Designing a minibinder for thiamine-phosphate synthase

Target, thiamine-phosphate synthase from an unclassified Schaalia: MHEHQRPAPDLRCYLVTDEDLCASAGRSVLDTVIRAVDGGATCVQLRAKTTDGGPFLDDVCDVARAVGTRVPVLVNDRVDVYLAAKALGVPVAGVHVGQADLPARIVRQLIGDDAYLGLSVGTEDEARVAREEGAADHVGLSVLRTTSTKTDTPEVLGYQGCQRLAEIVGMPSCVIGGVQVDDVAPLARAGVNGVAVVSAICAADDPAAAAADFFNAWSMQQGD

Starting binder: GSDESRSERDPQYVDSLAKALIKLEEILEKAKADPASNKDDARALEVELRRLLALLKALLKRR

Predicted structure:
Amino acid sequence: MHEHQRPAPDLRCYLVTDEDLCASAGRSVLDTVIRAVDGGATCVQLRAKTTDGGPFLDDVCDVARAVGTRVPVLVNDRVDVYLAAKALGVPVAGVHVGQADLPARIVRQLIGDDAYLGLSVGTEDEARVAREEGAADHVGLSVLRTTSTKTDTPEVLGYQGCQRLAEIVGMPSCVIGGVQVDDVAPLARAGVNGVAVVSAICAADDPAAAAADFFNAWSMQQGD
Amino acid sequence: GSDESRSERDPQYVDSLAKALIKLEEILEKAKADPASNKDDARALEVELRRLLALLKALLKRR
């Protein structure tokens, strides 16, 4: 039996925000998140528009006050912003970091054992390290597919790559990178536990309906 | 009207951020004291400390 011991958030419909994509649909990040959660988003990750901590902290607090008791709200990259939001008493749930950020084992020390910690992985070596360190409670597999046609593209996992990384990592996983509703069934068969969705919700005409489509697709995989 | 109803100047808020800074400093000191410690980790922790301090200063300047 593998020693995965940390509870993870529900990854089935994991909204990852993009302010520019929300704005392209005429909405704020806050309005998009509220609608997506009303429609069935199970987790939310907030990403900064700028490097300034104060404005991003304001956004995190607004979102956490609005939905943070309904679904987990995670902060991308900015552990300092997470710590400040938590100190302000808003219901922020954790952080997500990438391979170029502060190492996950150190982030775990800063945020404590009760917070969620997600880690991006894209290679077998990264998945093995994530498993052995035991700091993260879930991983984001990047990327399912590329939208670029350039010759120097990042490594694309596809369904088989996602299956392999999910097996190696031994903890709950979601996948990011051009995810559409029709990907849910093959990803579920690959052993992936959720999807991280950016444009399909942020830029949607109806974020609530878009989130519902993803959530319902997962419900079809878990029974009747 | 009261524009200070928000908790930015609440002593509990300031105290909580000070505790976060103390915790970060303790982790940094442990990393510096460990001869097997990765120097990149200590540098990353110093950046994080500066970020948190700058954020605290910015919040204290508001209102």

Every structure and binding outcome here is computed; none comes from measurement.

1. What happens when the starting binder takes Ile27 to Thr and Leu55 to Lys? Prediction: a large predicted loss, so the start remains the running best. Ile27 rests on target Gln109 and Leu110, and Leu55 on target Gly53, Leu57, Val81 and Ala84. The mutant cannot be placed reliably. Polar groups probably suit these mostly nonpolar surfaces poorly, though neither mutation is tested alone.

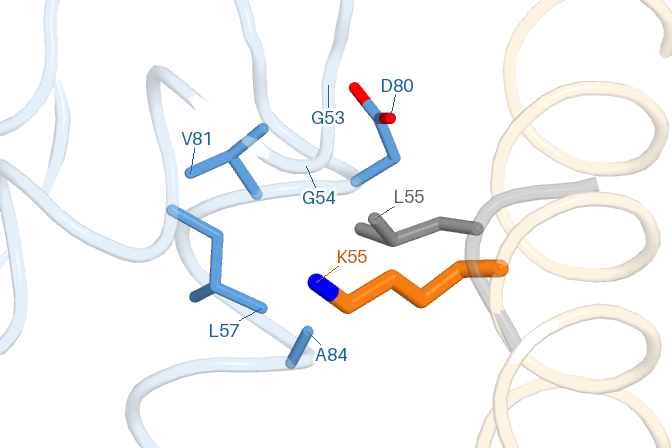
Leu55 to Lys, overlaid on the earlier pose near target Leu57, Val81 and Ala84, with the old side chain gray, the new one orange and target residues blue. The close-ups each come from a single predicted structure, whose polar contacts are dashed; some don't hold up in repeat predictions, and the text doesn't count them.

2. How does Tyr13 to Thr fare? Prediction: a large predicted gain, making this the running best. Tyrosine touches only target Leu88. Threonine keeps that contact, sits against target Ala87 and hydrogen-bonds to its backbone. Binder Asp41 and Ala44 also reach target Pro103 and Leu102, respectively, suggesting that the smaller side chain lets the whole binder settle better.

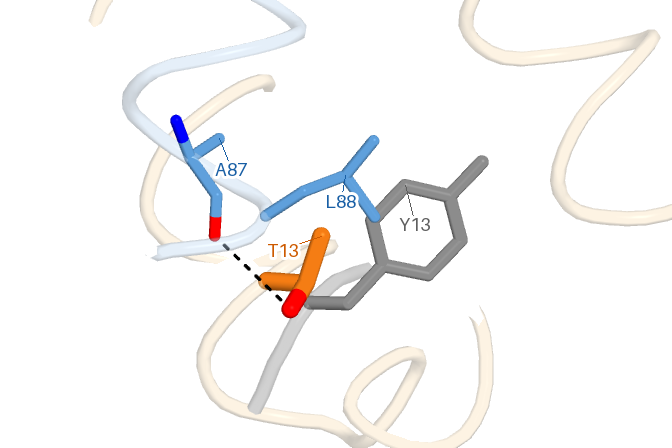
Tyr13 to Thr beside target Ala87 and Leu88.

3. What follows from Ser5 to Thr, Ala20 to Ser, Lys23 to Ile and Glu48 to Arg? Prediction: predicted affinity decreases sharply, and the mutant is dropped. In the running best, Lys23 and Glu48 hydrogen-bond to the target backbone at Gln109 and Asp80, respectively, while Ser5 and Ala20 make little contact. No dependable pose emerges. Arginine might seem to complement target Asp80, but its length and nearby target Arg78 could work against it; any of the mutations may share the blame.

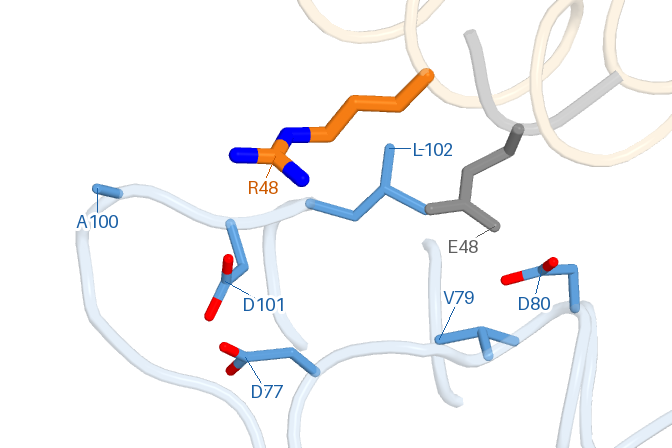
Glu48 to Arg, overlaid on the earlier pose near target Val79, Asp80 and Leu102.

4. What about Ser16 to Arg, Ala20 to Phe, Ile27 to Val and Glu48 to Gln? Prediction: the set is predicted to stabilize the complex and is carried forward. Arg16 gains a hydrogen bond to the target Ala87 backbone as Thr13 loses its own. Phe20 spreads over target Leu83, Lys86 and Ala87, while Val27 retains only target Leu110. Gln48 keeps the backbone bond to target Asp80 without bringing a negative charge near it, a plausible but unisolated benefit.

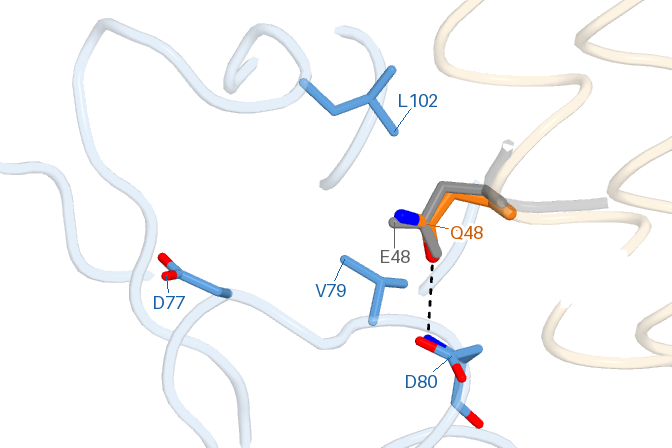
Glu48 to Gln beside target Asp77, Val79 and Asp80.

5. What does Arg51 to Trp do? Prediction: predicted affinity increases, giving a new running best. Arginine lies against target Asp80 and the like-charged Arg78. Tryptophan instead covers target Gly53, Leu57, Asp80, Val81 and Ala84, probably relieving repulsion while burying nonpolar surface. Binder Thr13 recovers its backbone bond, and Gln48 adds one to target Val79.

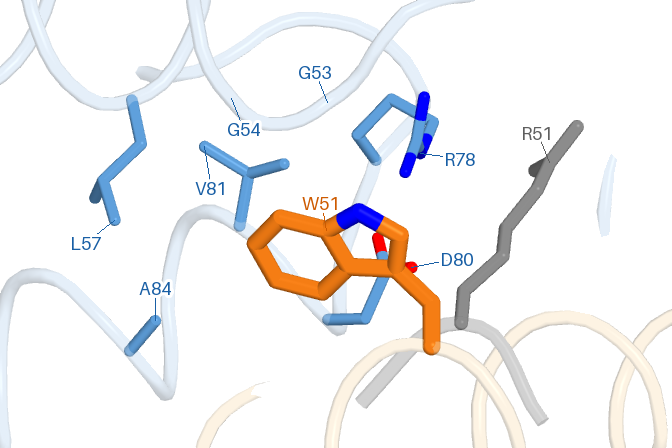
Arg51 to Trp among target Leu57, Arg78, Asp80, Val81 and Ala84.

6. How does the complex respond to Gln48 to Thr? Prediction: a large predicted loss, so glutamine stays. Gln48 hydrogen-bonds to the backbone of target Val79 and Asp80, whereas the mutant has no convincing placement. Threonine is also polar, but is probably too short to make those bonds.

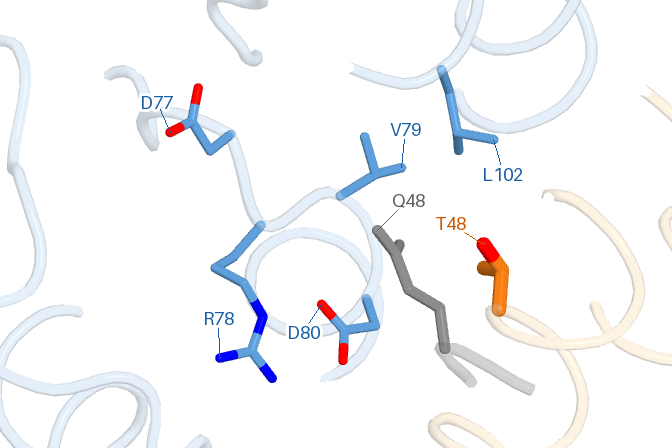
Gln48 to Thr near target Val79 and Asp80.

7. What is the effect of Thr13 to Asp? Prediction: it is predicted to destabilize the complex severely and is discarded. Thr13 nestles against target Ala87 and Leu88 and bonds to the Ala87 backbone; with aspartate, the binder's position becomes uncertain. A carboxylate offers neither threonine's methyl group nor its hydrogen-bond donor, which may explain the loss.

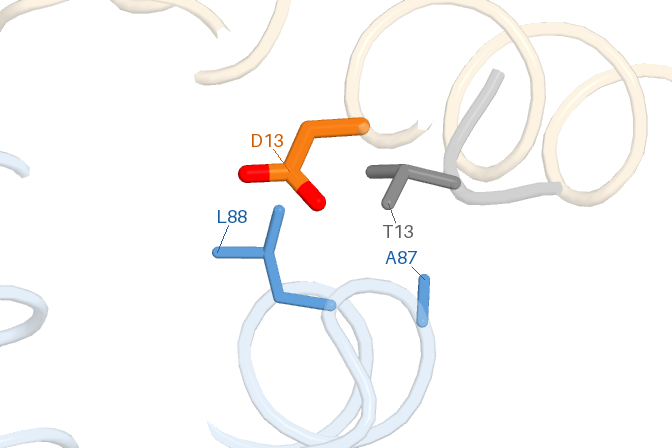
Thr13 to Asp beside target Ala87 and Leu88.

8. Where does Phe20 to Ser lead? Prediction: predicted affinity is essentially unchanged, and Phe20 is retained. Serine still touches target Leu83 but gives up Lys86 and Ala87, while binder Leu17 regains contact with target Ala84. Despite its broad footprint, the ring appears dispensable.

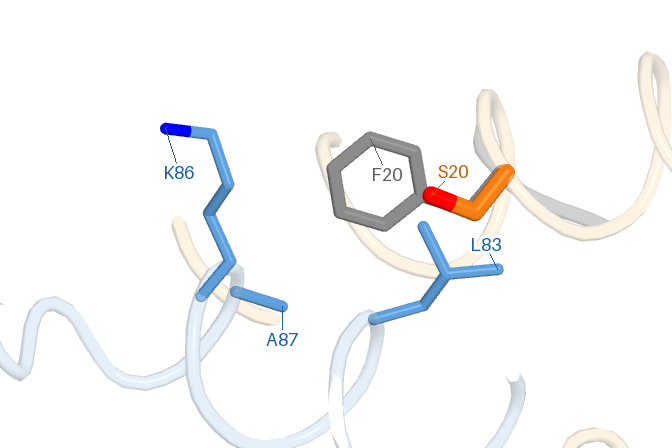
Phe20 to Ser against target Leu83, Lys86 and Ala87.

9. What comes of Asp3 to Ile, Phe20 to Pro, Ala44 to Leu and Gln48 to Glu? Prediction: predicted affinity decreases steeply, and none is kept. The binder shifts, and Thr13 loses its contacts. Pro20 touches only target Ala87, position 44 trades target Leu102 for Pro103 and Ile106, and position 3 still makes no steady contact. Proline may distort the binder's second helix, and Glu48 restores a like charge near target Asp80, but these effects cannot be separated.

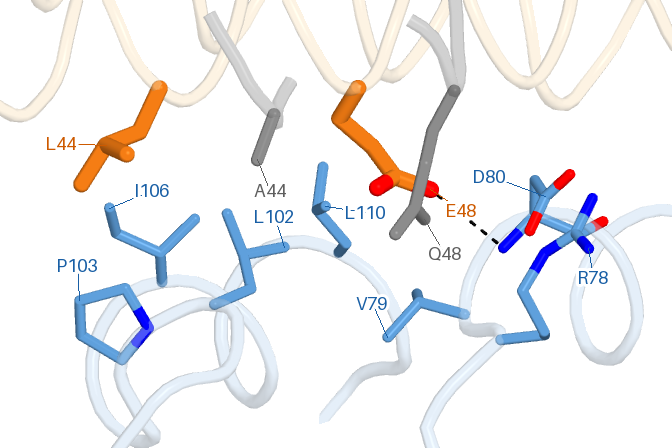
Gln48 to Glu and Ala44 to Leu near target Asp80, Leu102, Pro103 and Ile106.

10. How do Leu24 to Ala and Ala31 to Val fare together? Prediction: a predicted gain, and both join the running best. Position 24 nearly withdraws from target Leu110, while position 31 newly meets target Ile106. Binder Leu45 switches from target Ile106 to Leu110, and binder Val27 picks up target Gln109. Redistributing nonpolar bulk seems to improve the fit along this target helix.

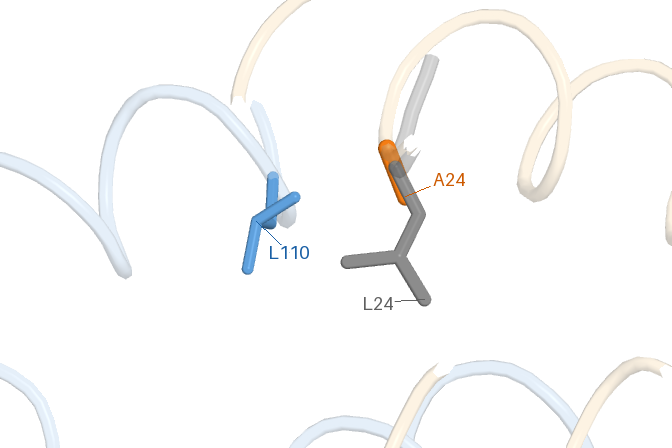
Leu24 to Ala beside target Leu110.

11. What happens with Phe20 to Tyr, Asp41 to Tyr, Gln48 to Val and Trp51 to Thr? Prediction: a large predicted loss leaves the running best in place. In a shifted pose, Val48 lacks glutamine's backbone bonds, and Thr51 misses target Gly53, Leu57 and Val81. Tyr20 keeps only target Leu83, Tyr41 leaves target Pro103, and binder Thr13 disengages. Given mutant 6, losing Gln48 is a likely contributor.

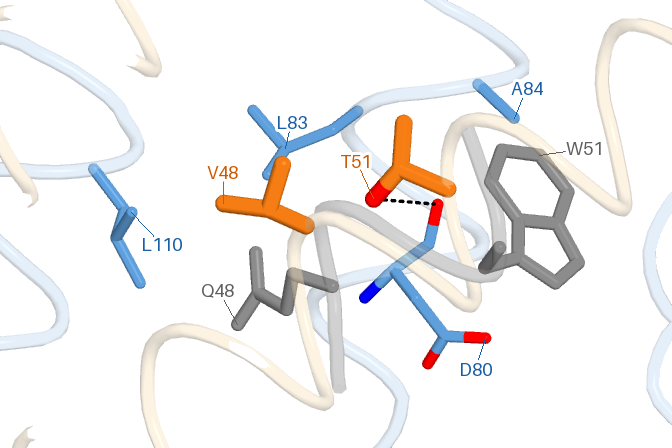
Trp51 to Thr and Gln48 to Val near target Asp80, Leu83, Ala84 and Leu110, with the earlier binder overlaid.

12. What results from Thr13 to Gly, Arg16 to Val, Gln48 to Asn and Leu55 to Tyr? Prediction: the combination is predicted to destabilize the complex greatly and is set aside. The original residues supply backbone bonds to target Val79, Asp80 and Ala87, plus packing against Ala84. Asparagine's shorter reach or glycine's flexibility could matter, but without a trustworthy pose the cause stays open.

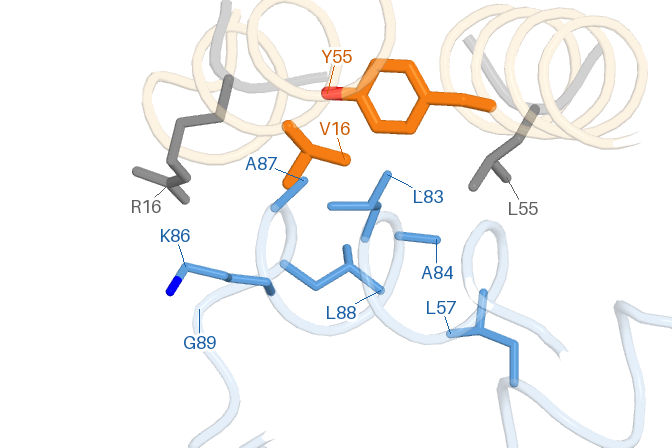
Arg16 to Val and Leu55 to Tyr, overlaid on the earlier pose near target Leu57, Ala84 and Ala87.

13. What does Leu55 to Asn do? Prediction: predicted affinity decreases, so leucine stays. Position 55 moves from target Ala84 to Asp80 as the binder repositions, and binder Val31 and Asp41 lose target Ile106 and Pro103, respectively. A polar amide is probably a poorer partner than leucine for alanine's methyl group.

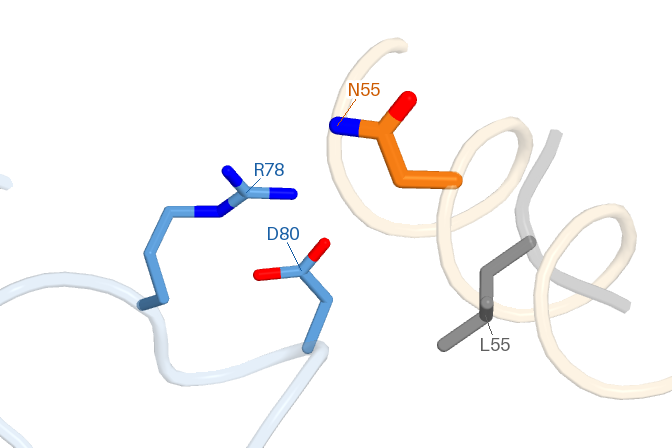
Leu55 to Asn near target Arg78 and Asp80, with the earlier binder overlaid.

14. How about Leu59 to Phe? Prediction: no appreciable change in predicted affinity, and the mutation is not adopted. Leu59 has no consistent partner. Phenylalanine reaches target Leu88, but binder Leu55 loses target Ala84, so the changes may cancel.

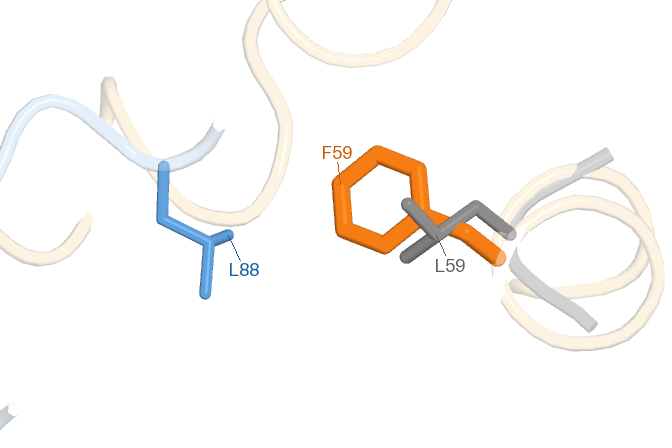
Leu59 to Phe beside target Leu88.

15. What if Leu55 to Asn and Leu59 to Phe are combined? Prediction: a large predicted loss, and the pair is rejected. The pose changes, Asn55 has no steady contact, and Phe59 lies on target Leu57 and Ala84. Binder Trp51 loses those same partners, and Thr13 loses its backbone bond. Without Leu55, the new ring may compete with tryptophan for that surface.

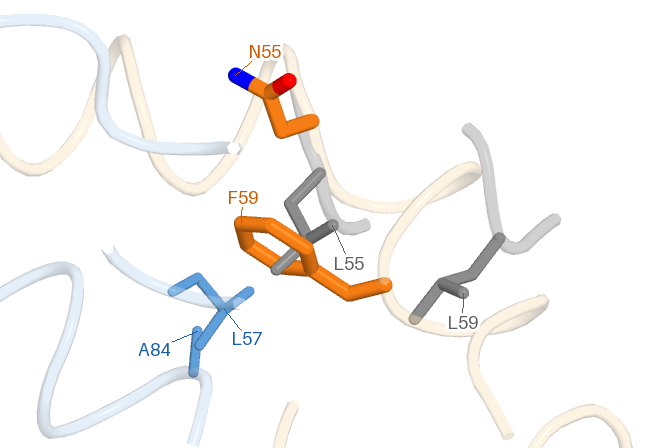
Leu55 to Asn and Leu59 to Phe near target Leu57 and Ala84.

The overall best is mutant 10, with a confidently modelled interface and a large predicted gain over the start. It carries Tyr13 to Thr, Ser16 to Arg, Ala20 to Phe, Leu24 to Ala, Ile27 to Val, Ala31 to Val, Glu48 to Gln and Arg51 to Trp.

Final binder: GSDESRSERDPQTVDRLAKFLIKAEEVLEKVKADPASNKDDARALEVQLRWLLALLKALLKRR

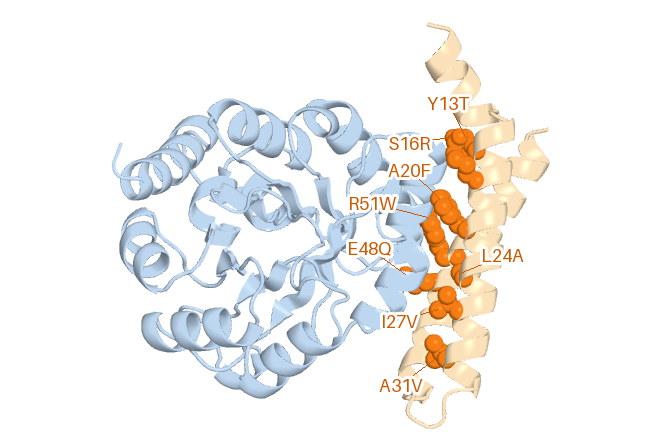
The final complex, with the target pale blue, the binder pale orange and side chains that differ from the start as orange spheres.

The predictions favor a binder that combines hydrogen bonds to the target backbone with fitted nonpolar packing. Binder position 13 suits a small, neutral threonine at target Ala87, and position 48 a neutral glutamine long enough to reach target Val79 and Asp80. Tryptophan at 51 and leucine at 55 suit the patch around target Ala84. Alanine at 24 and valine at 31 are favored as a pair along target Ile106 and Leu110, while position 20 tolerates either phenylalanine or serine. The predictions argue against an acid at 13, a shorter side chain at 48 and polar residues at 55, especially asparagine alongside Phe59. More tentatively, they disfavor like charges beside target Arg78 and Asp80.